# Reading the interface of a NusB minibinder

The starting design is a 74-residue minibinder that lays two helices against a mostly helical surface of its target, the transcription antitermination protein NusB from Planctomycetia.

Target sequence: MTELKPRRKARSVAVQALFQLDLNPRDDLGEIESFIKDEMGPNPAASFASELVHGVVKHWTSLGEQIGEVADNWAIDRMAVADRNILRLGAFEIIYLGTPGPVAIDEMVEIARMFGSKESARFVNGVLDRLFRHHSDKNETPLAE

Starting design: MQTIEELIKELAKRLFNGARKTKKGRRLFKLFIQFKNAYSRGNKEAAKELAEELLKGFKDEKQKELMKEIIEKI

Predicted complex (target, then binder):
Amino acid sequence: MTELKPRRKARSVAVQALFQLDLNPRDDLGEIESFIKDEMGPNPAASFASELVHGVVKHWTSLGEQIGEVADNWAIDRMAVADRNILRLGAFEIIYLGTPGPVAIDEMVEIARMFGSKESARFVNGVLDRLFRHHSDKNETPLAE
Amino acid sequence: MQTIEELIKELAKRLFNGARKTKKGRRLFKLFIQFKNAYSRGNKEAAKELAEELLKGFKDEKQKELMKEIIEKI
């Protein structure tokens, strides 16, 4: 129970990889895969870390647009690099992987505390909560028809 | 003369390469992420403290040179 869960480590590693890709944008995912393997070692969630990074890269533009829709500051490139990539990862999990919103939010807030400040964690929480609510409303077929 | 942003990008690449090689390199890369976040959020005092901690950890002379230039420009 108190052990750092393999998936939490995978998410942390994914954010570090995304930080590097964002700061130095190149398409060489081979270096990123090497980093993931080194950080994860024999961890069974290594493939999950890779899936997260590749998924965010695949949906990069859509994720930025959807974050911008719910953030008061729609200029994503004015956000701190770590913060915006935590947001991209959280948004990817909510929108494309179907991770339960509360789970994704809690995980991203923890990563924000790891790499940022209390302000980063509050910012991430607020944006992803709004994104989760917006996504839930947008993608629900009207239940009352 | 490079801007602080260009120096940060170059240092990040070098630290990322080190993170793929050693446990110490991985620790330094995580510390660098904390530094960049503090700097980006305008916390210059925290950013300078983290930069000095990074500088103490570096063995590579180019990493030291880049970090010293960054500190001068903060």

On the binder's first helix, Phe16, Ala19 and Arg20 gather around target Phe35. On the second, Phe29, Phe32, Ile33 and Lys36 meet target Phe19, while Asn37 and Arg41 make polar contacts with target Asp83.

All structures and binding effects here are computed predictions, not experimental findings. Each design is made from, and compared with, the template, meaning the best design so far. Substitutions are always in the binder.

## Design 1

Q: True or false: Ala12Trp changes binding very little.

A: False; predicted binding deteriorates sharply. On the first helix, Ala12 only grazes target Gln20, Leu23 and Asn24. Tryptophan presses against target Phe19, Gln20 and Leu23, but binder Lys9 loses its contacts and binder Phe29 leaves target Gln16. The large ring probably crowds the interface.

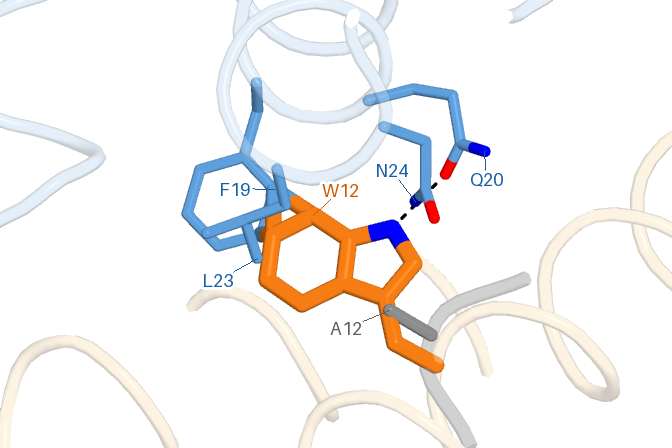
Ala12Trp, with the old side chain gray, the new one orange, and target Phe19, Gln20, Leu23 and Asn24 blue. In every panel, a dashed line is a polar contact in that particular model; a bond that most other predictions lack is treated as absent in the text.

## Design 2

Q: Rank Gln34Glu against the template: which binds more strongly?

A: The template, by a wide predicted margin. Gln34, on the second helix, hydrogen-bonds to the backbone of target Met114 and rests on target Phe115. The variant has no reliable placement, perhaps because negative charge is unwelcome near the target's acidic Asp83 and Glu119.

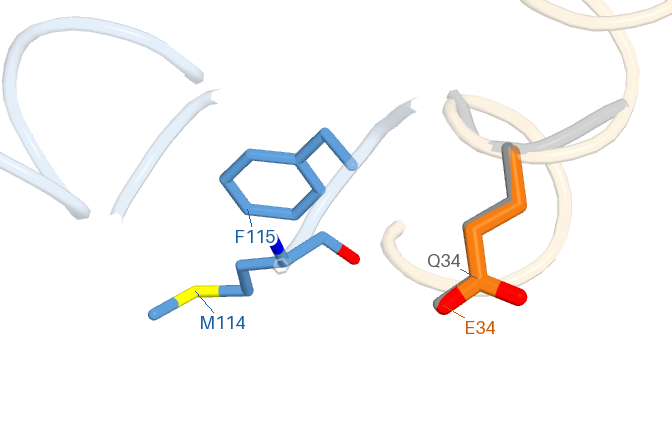
Gln34Glu overlaid on the template's pose, with target Met114 and Phe115.

## Design 3

Q: Briefly: what does Ala12Leu do to binding?

A: It greatly impairs predicted binding. Alanine's light touch gives way to an uncertain binding position. Since both leucine and tryptophan fare badly, this spot seems to have room only for a small side chain.

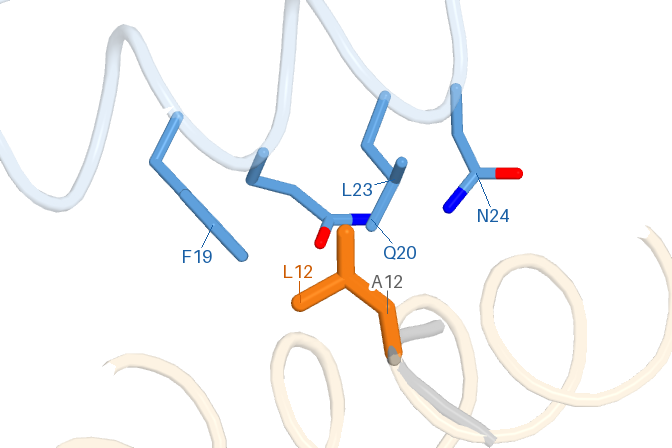
Ala12Leu overlaid on the template's pose, with target Phe19, Gln20, Leu23 and Asn24.

## Design 4

Q: Would Met1His+Gln2Arg+Gln34Lys disrupt binding?

A: No, it enhances predicted binding and becomes the template. The binder's first two residues make no lasting target contact before or after. Lys34 stays against target Phe115 but gives up the hydrogen bond to target Met114. Added positive charge may suit this acidic surface, though no single substitution can be credited.

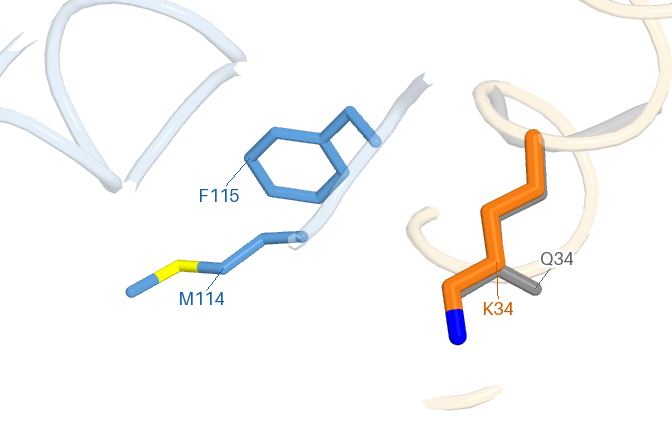
Gln34Lys beside target Met114 and Phe115.

## Design 5

Q: Say the binder carries Ser40Ala. Gain, loss, or no real change?

A: A large predicted loss. Ser40, on the second helix, sits against Ala80 in a target loop, and the alanine variant cannot be placed with confidence. Only a hydroxyl is removed, suggesting a polar role that the contacts do not reveal.

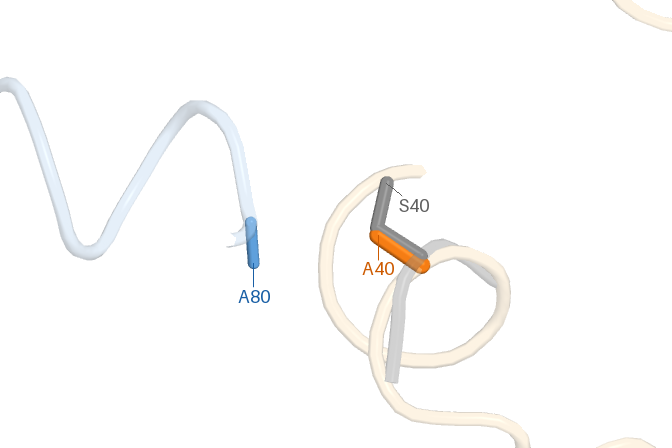
Ser40Ala beside target Ala80.

## Design 6

Q: True or false: Phe16Tyr+Ala19Glu+Arg41Glu leaves binding much the same.

A: False; predicted binding falls steeply. In the template, Phe16 and Ala19 lie against target Phe35, and Arg41 forms a salt bridge with target Asp83. The variant finds no convincing fit. Glutamates facing an aromatic ring and an acid are plausible causes, but the three effects cannot be separated.

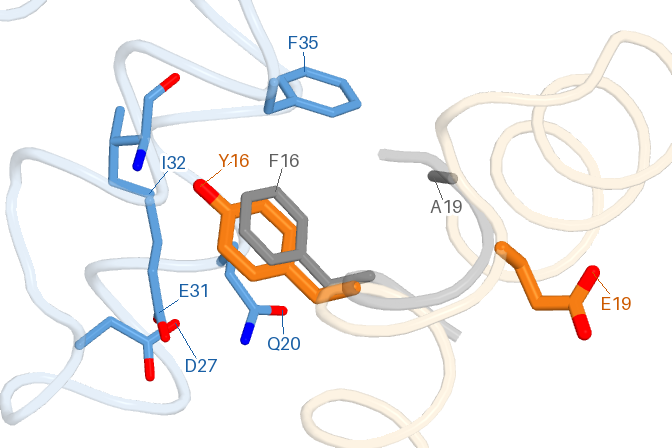
Phe16Tyr+Ala19Glu overlaid on the template's pose, with target Gln20, Glu31, Ile32 and Phe35.

## Design 7

Q: Which binds more strongly, Lys9Arg+Lys30Phe+Lys34Leu or the template?

A: The template is predicted to be far stronger. Its Lys9 makes a backbone hydrogen bond with target Asn24, while its Lys30 and Lys34 flank target Phe115. The variant's placement is unresolved. Losing two positive charges may outweigh any hydrophobic gain, although no substitution is tested alone.

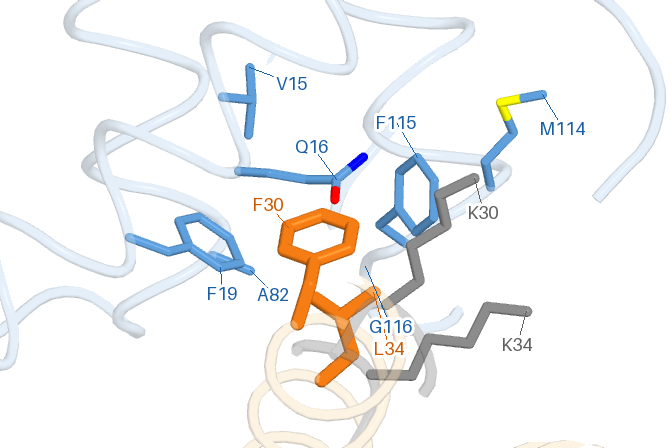
Lys30Phe+Lys34Leu near target Gln16, Phe19, Met114 and Phe115.

## Design 8

Q: In short, how does Phe35Met in the binder affect binding?

A: It improves predicted binding and is carried forward. Neither side chain at this second-helix position steadily touches the target. Elsewhere, binder Lys13 gains contact with target Asn24 and binder Arg20 with target Ser34, while binder Phe29 leaves target Phe19. The benefit is presumably indirect, perhaps through repacking within the binder.

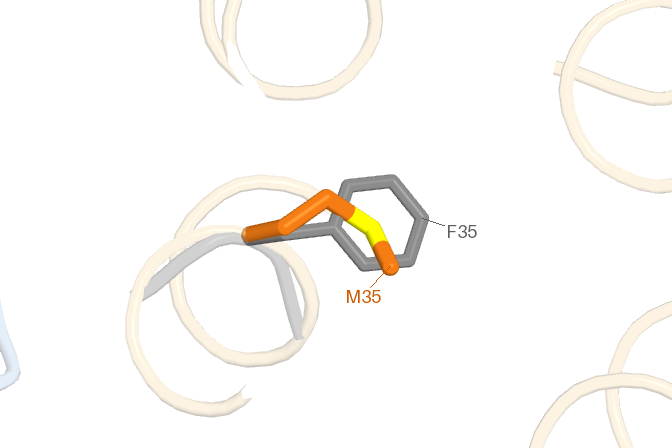
Binder Phe35Met, with no target residue close enough to draw.

## Design 9

Q: Would Ser40Ala disrupt binding in this new template?

A: Yes, predicted binding is severely disrupted. Serine still touches target Ala80, and alanine again leaves the binding position uncertain. The same result in two backgrounds strengthens the case for the hydroxyl.

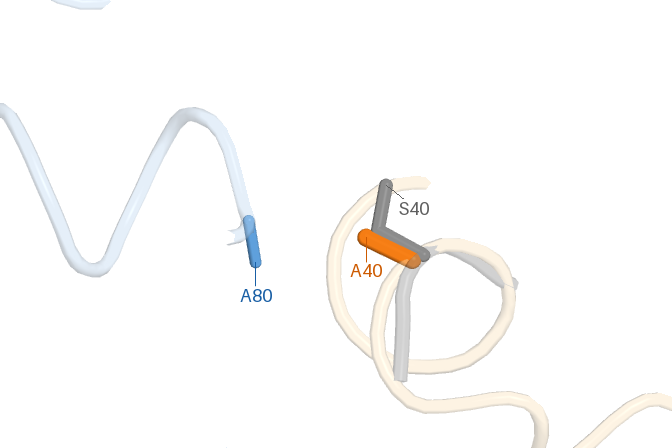
Ser40Ala overlaid on the template's pose, with target Ala80.

## Design 10

Q: Suppose Phe29Tyr is introduced. Gain, loss, or no real change?

A: A heavy loss in computed binding. Phe29, on the second helix, nestles against target Gln16 and Phe35, whereas tyrosine yields no dependable arrangement. Its added hydroxyl may lack room or a hydrogen-bond partner.

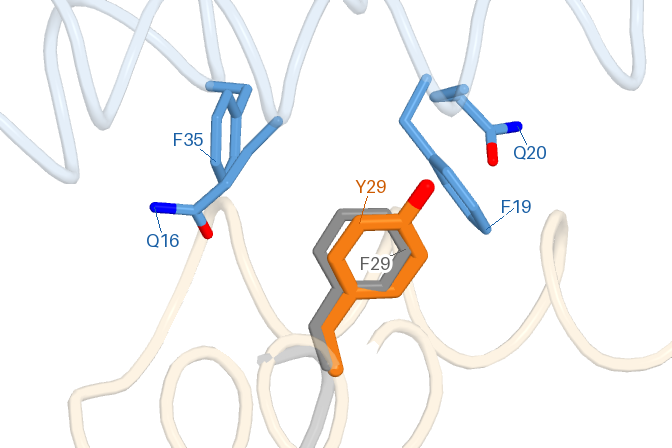
Phe29Tyr overlaid on the template's pose, with target Gln16, Phe19, Gln20 and Phe35.

## Design 11

Q: True or false: Arg20His makes little difference to binding.

A: False; modelled binding is far weaker. Arg20 stretches from the first helix along target Glu31, Ser34 and Phe35, forming a salt bridge with the glutamate. The variant has no clear placement. Shorter and mostly uncharged, histidine probably supplies neither the reach nor the attraction.

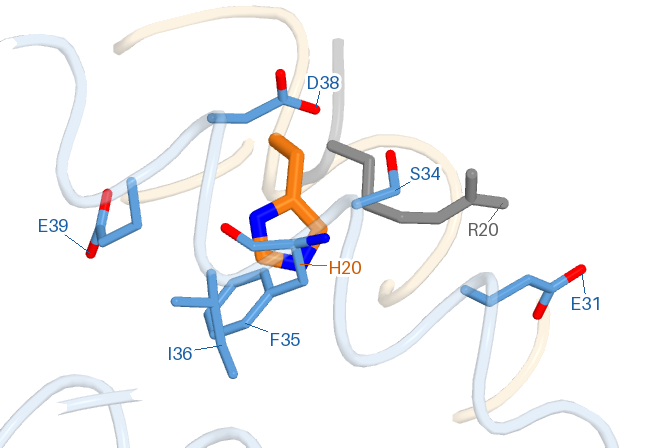
Arg20His overlaid on the template's pose, with target Glu31, Ser34 and Phe35.

## Design 12

Q: Rank Lys36Asn against the template: which is stronger?

A: The variant is predicted to be stronger and becomes the template. Both side chains reach target Phe19 from the second helix, and the contacts gained in Design 8 disappear. A short, neutral residue may suit that aromatic neighbour, but the contacts do not explain the improvement.

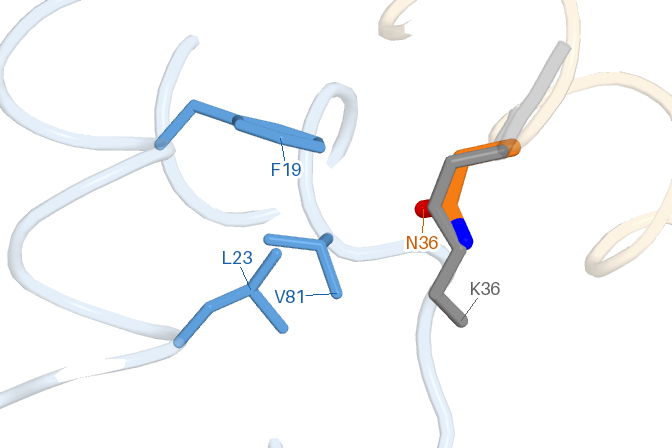
Lys36Asn near target Phe19, Leu23 and Val81.

## Design 13

Q: Briefly: Phe58Met and binding?

A: No appreciable effect is predicted, so the template stays. This binder loop position makes no steady target contact with either residue, which may explain its tolerance.

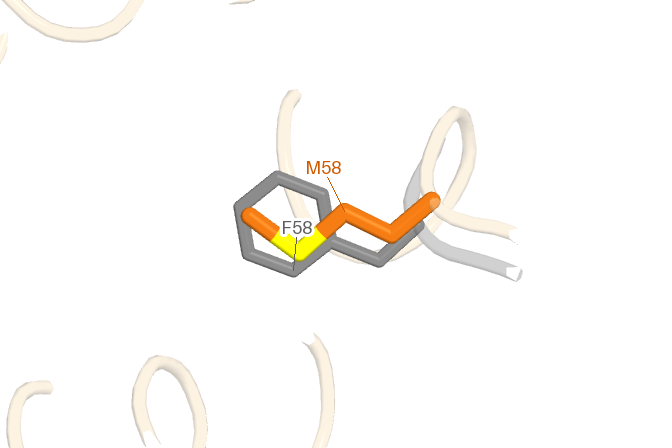
Phe58Met, with no target residue close enough to draw.

## Design 14

Q: Would Phe16Tyr+Arg20Leu+Asn36Asp disrupt binding?

A: Yes, predicted binding weakens. Binder Tyr16 keeps target Gln20 and Phe35 but loses Glu31 and Ile32. Binder Leu20 touches target Glu31, Ser34 and Phe35 without arginine's salt bridge, and binder Asp36 remains on target Phe19. Lost packing, lost charge pairing and the new acid could each contribute.

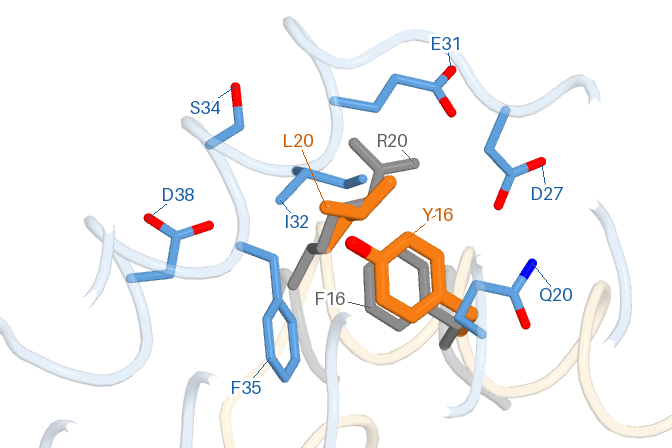
Phe16Tyr+Arg20Leu near target Gln20, Glu31, Ile32, Ser34 and Phe35.

## Design 15

Q: Say the binder carries Lys9Ile. Gain, loss, or no real change?

A: No real change is predicted, and the template is kept. Isoleucine preserves this first-helix contact with target Leu23 but drops the backbone hydrogen bond with target Asn24. That bond seems dispensable, or hydrophobic packing makes up for it.

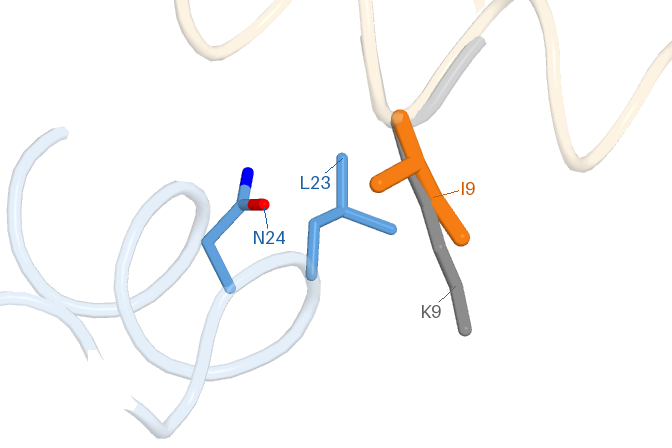
Lys9Ile beside target Leu23 and Asn24.

## Design 16

Q: True or false: Phe16Tyr+Phe29Glu+Ser40Thr hardly alters binding.

A: False; predicted binding deteriorates greatly. Binder Tyr16 adds hydrogen bonds to the backbone of target Glu31 and Ile32. Position 29 trades packing against target Gln16 for a hydrogen bond to target Gln20, and binder Thr40 still meets target Ala80. Meanwhile, binder Ala19 leaves target Phe35 and binder Arg20 loses its salt bridge. The new hydrogen bonds apparently cannot repay these losses.

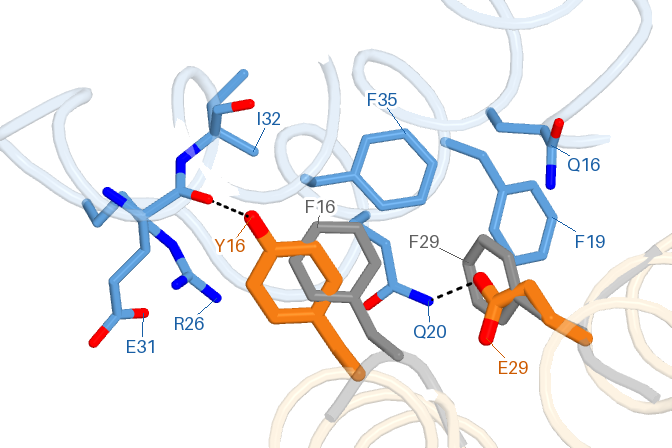
Phe16Tyr+Phe29Glu near target Gln16, Gln20, Glu31, Ile32 and Phe35.

## Design 17

Q: Which binds more strongly, Arg41Tyr or the template?

A: Neither; they are predicted to be equivalent, and the template stands. On the second helix, tyrosine replaces the salt bridge to target Asp83 with a hydrogen bond and still lies against target Glu119 and Ser120. A long hydrogen-bond donor appears sufficient here, even without charge.

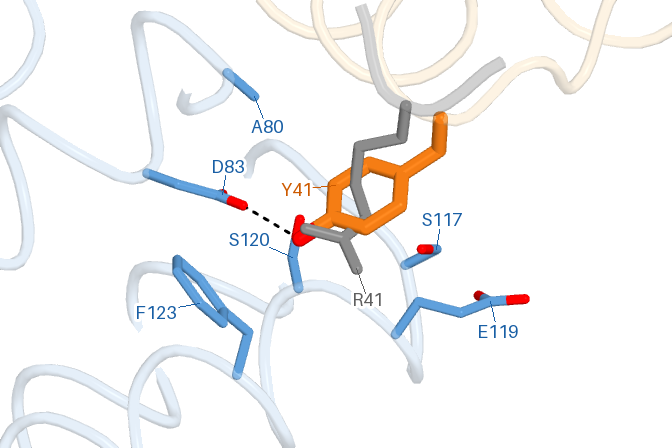
Arg41Tyr near target Asp83, Glu119 and Ser120.

## Design 18

Q: In brief, what does Asn36Phe+Asn37Ile+Arg41Tyr do to binding?

A: It badly impairs predicted binding, and the binder shifts. Position 36 moves from target Phe19 to Leu23 and Val81. Binder Ile37 meets target Phe19, forfeiting asparagine's hydrogen bonds to target Asp83 and Ser120. Binder Tyr41 takes up both partners, but binder Lys9 loses its contacts. Because Arg41Tyr alone is tolerated, the other two substitutions, or the combination, are likelier causes.

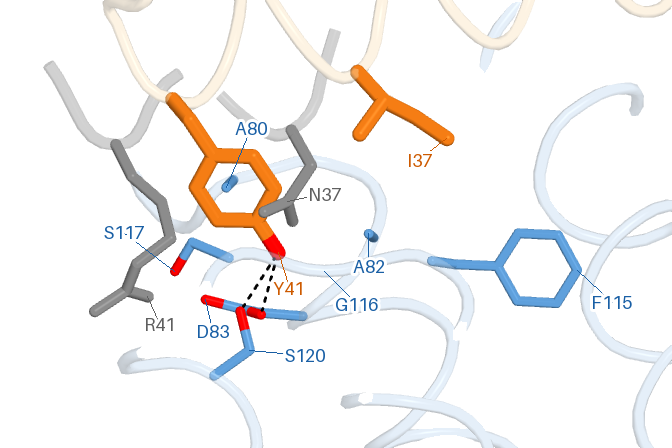
Asn37Ile+Arg41Tyr near target Ala80, Asp83, Gly116 and Ser120.

## What this target wants

The best overall is Design 12, which carries Met1His+Gln2Arg+Gln34Lys+Phe35Met+Lys36Asn. It is predicted to bind far better than the starting design, with a confidently modelled interface.

Final design: HRTIEELIKELAKRLFNGARKTKKGRRLFKLFIKMNNAYSRGNKEAAKELAEELLKGFKDEKQKELMKEIIEKI

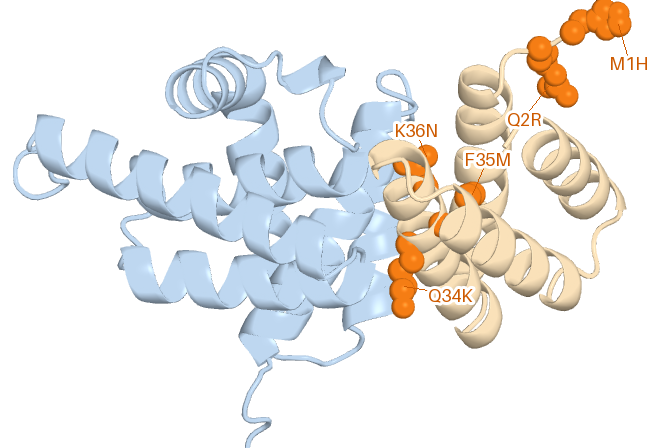
The final complex, with the target pale blue, the binder pale orange, and side chains that differ from the start as orange spheres.

On the binder's first helix, the predictions favor a small Ala12 and a long, positive Arg20 paired with target Glu31. Binder Phe16 and Ala19 cover target Phe35, though both are varied only in combinations.

On the second helix, they favor Phe29 against target Gln16, asparagine over lysine at 36, and Ser40 beside target Ala80. Binder Phe32 and Ile33, never varied, give target Phe19 hydrophobic partners, while binder Lys30 and Lys34 border target Phe115. Target Asp83 is served by hydrogen-bond donors: binder Asn37, and arginine or tyrosine at 41. Methionine at binder position 35 helps without steady contact.

The predictions argue against bulk at binder position 12, histidine at 20, tyrosine at 29, glutamate at 34 and alanine at 40. Every design that adds an acidic residue to the interface fares worse, although only Gln34Glu tests one alone.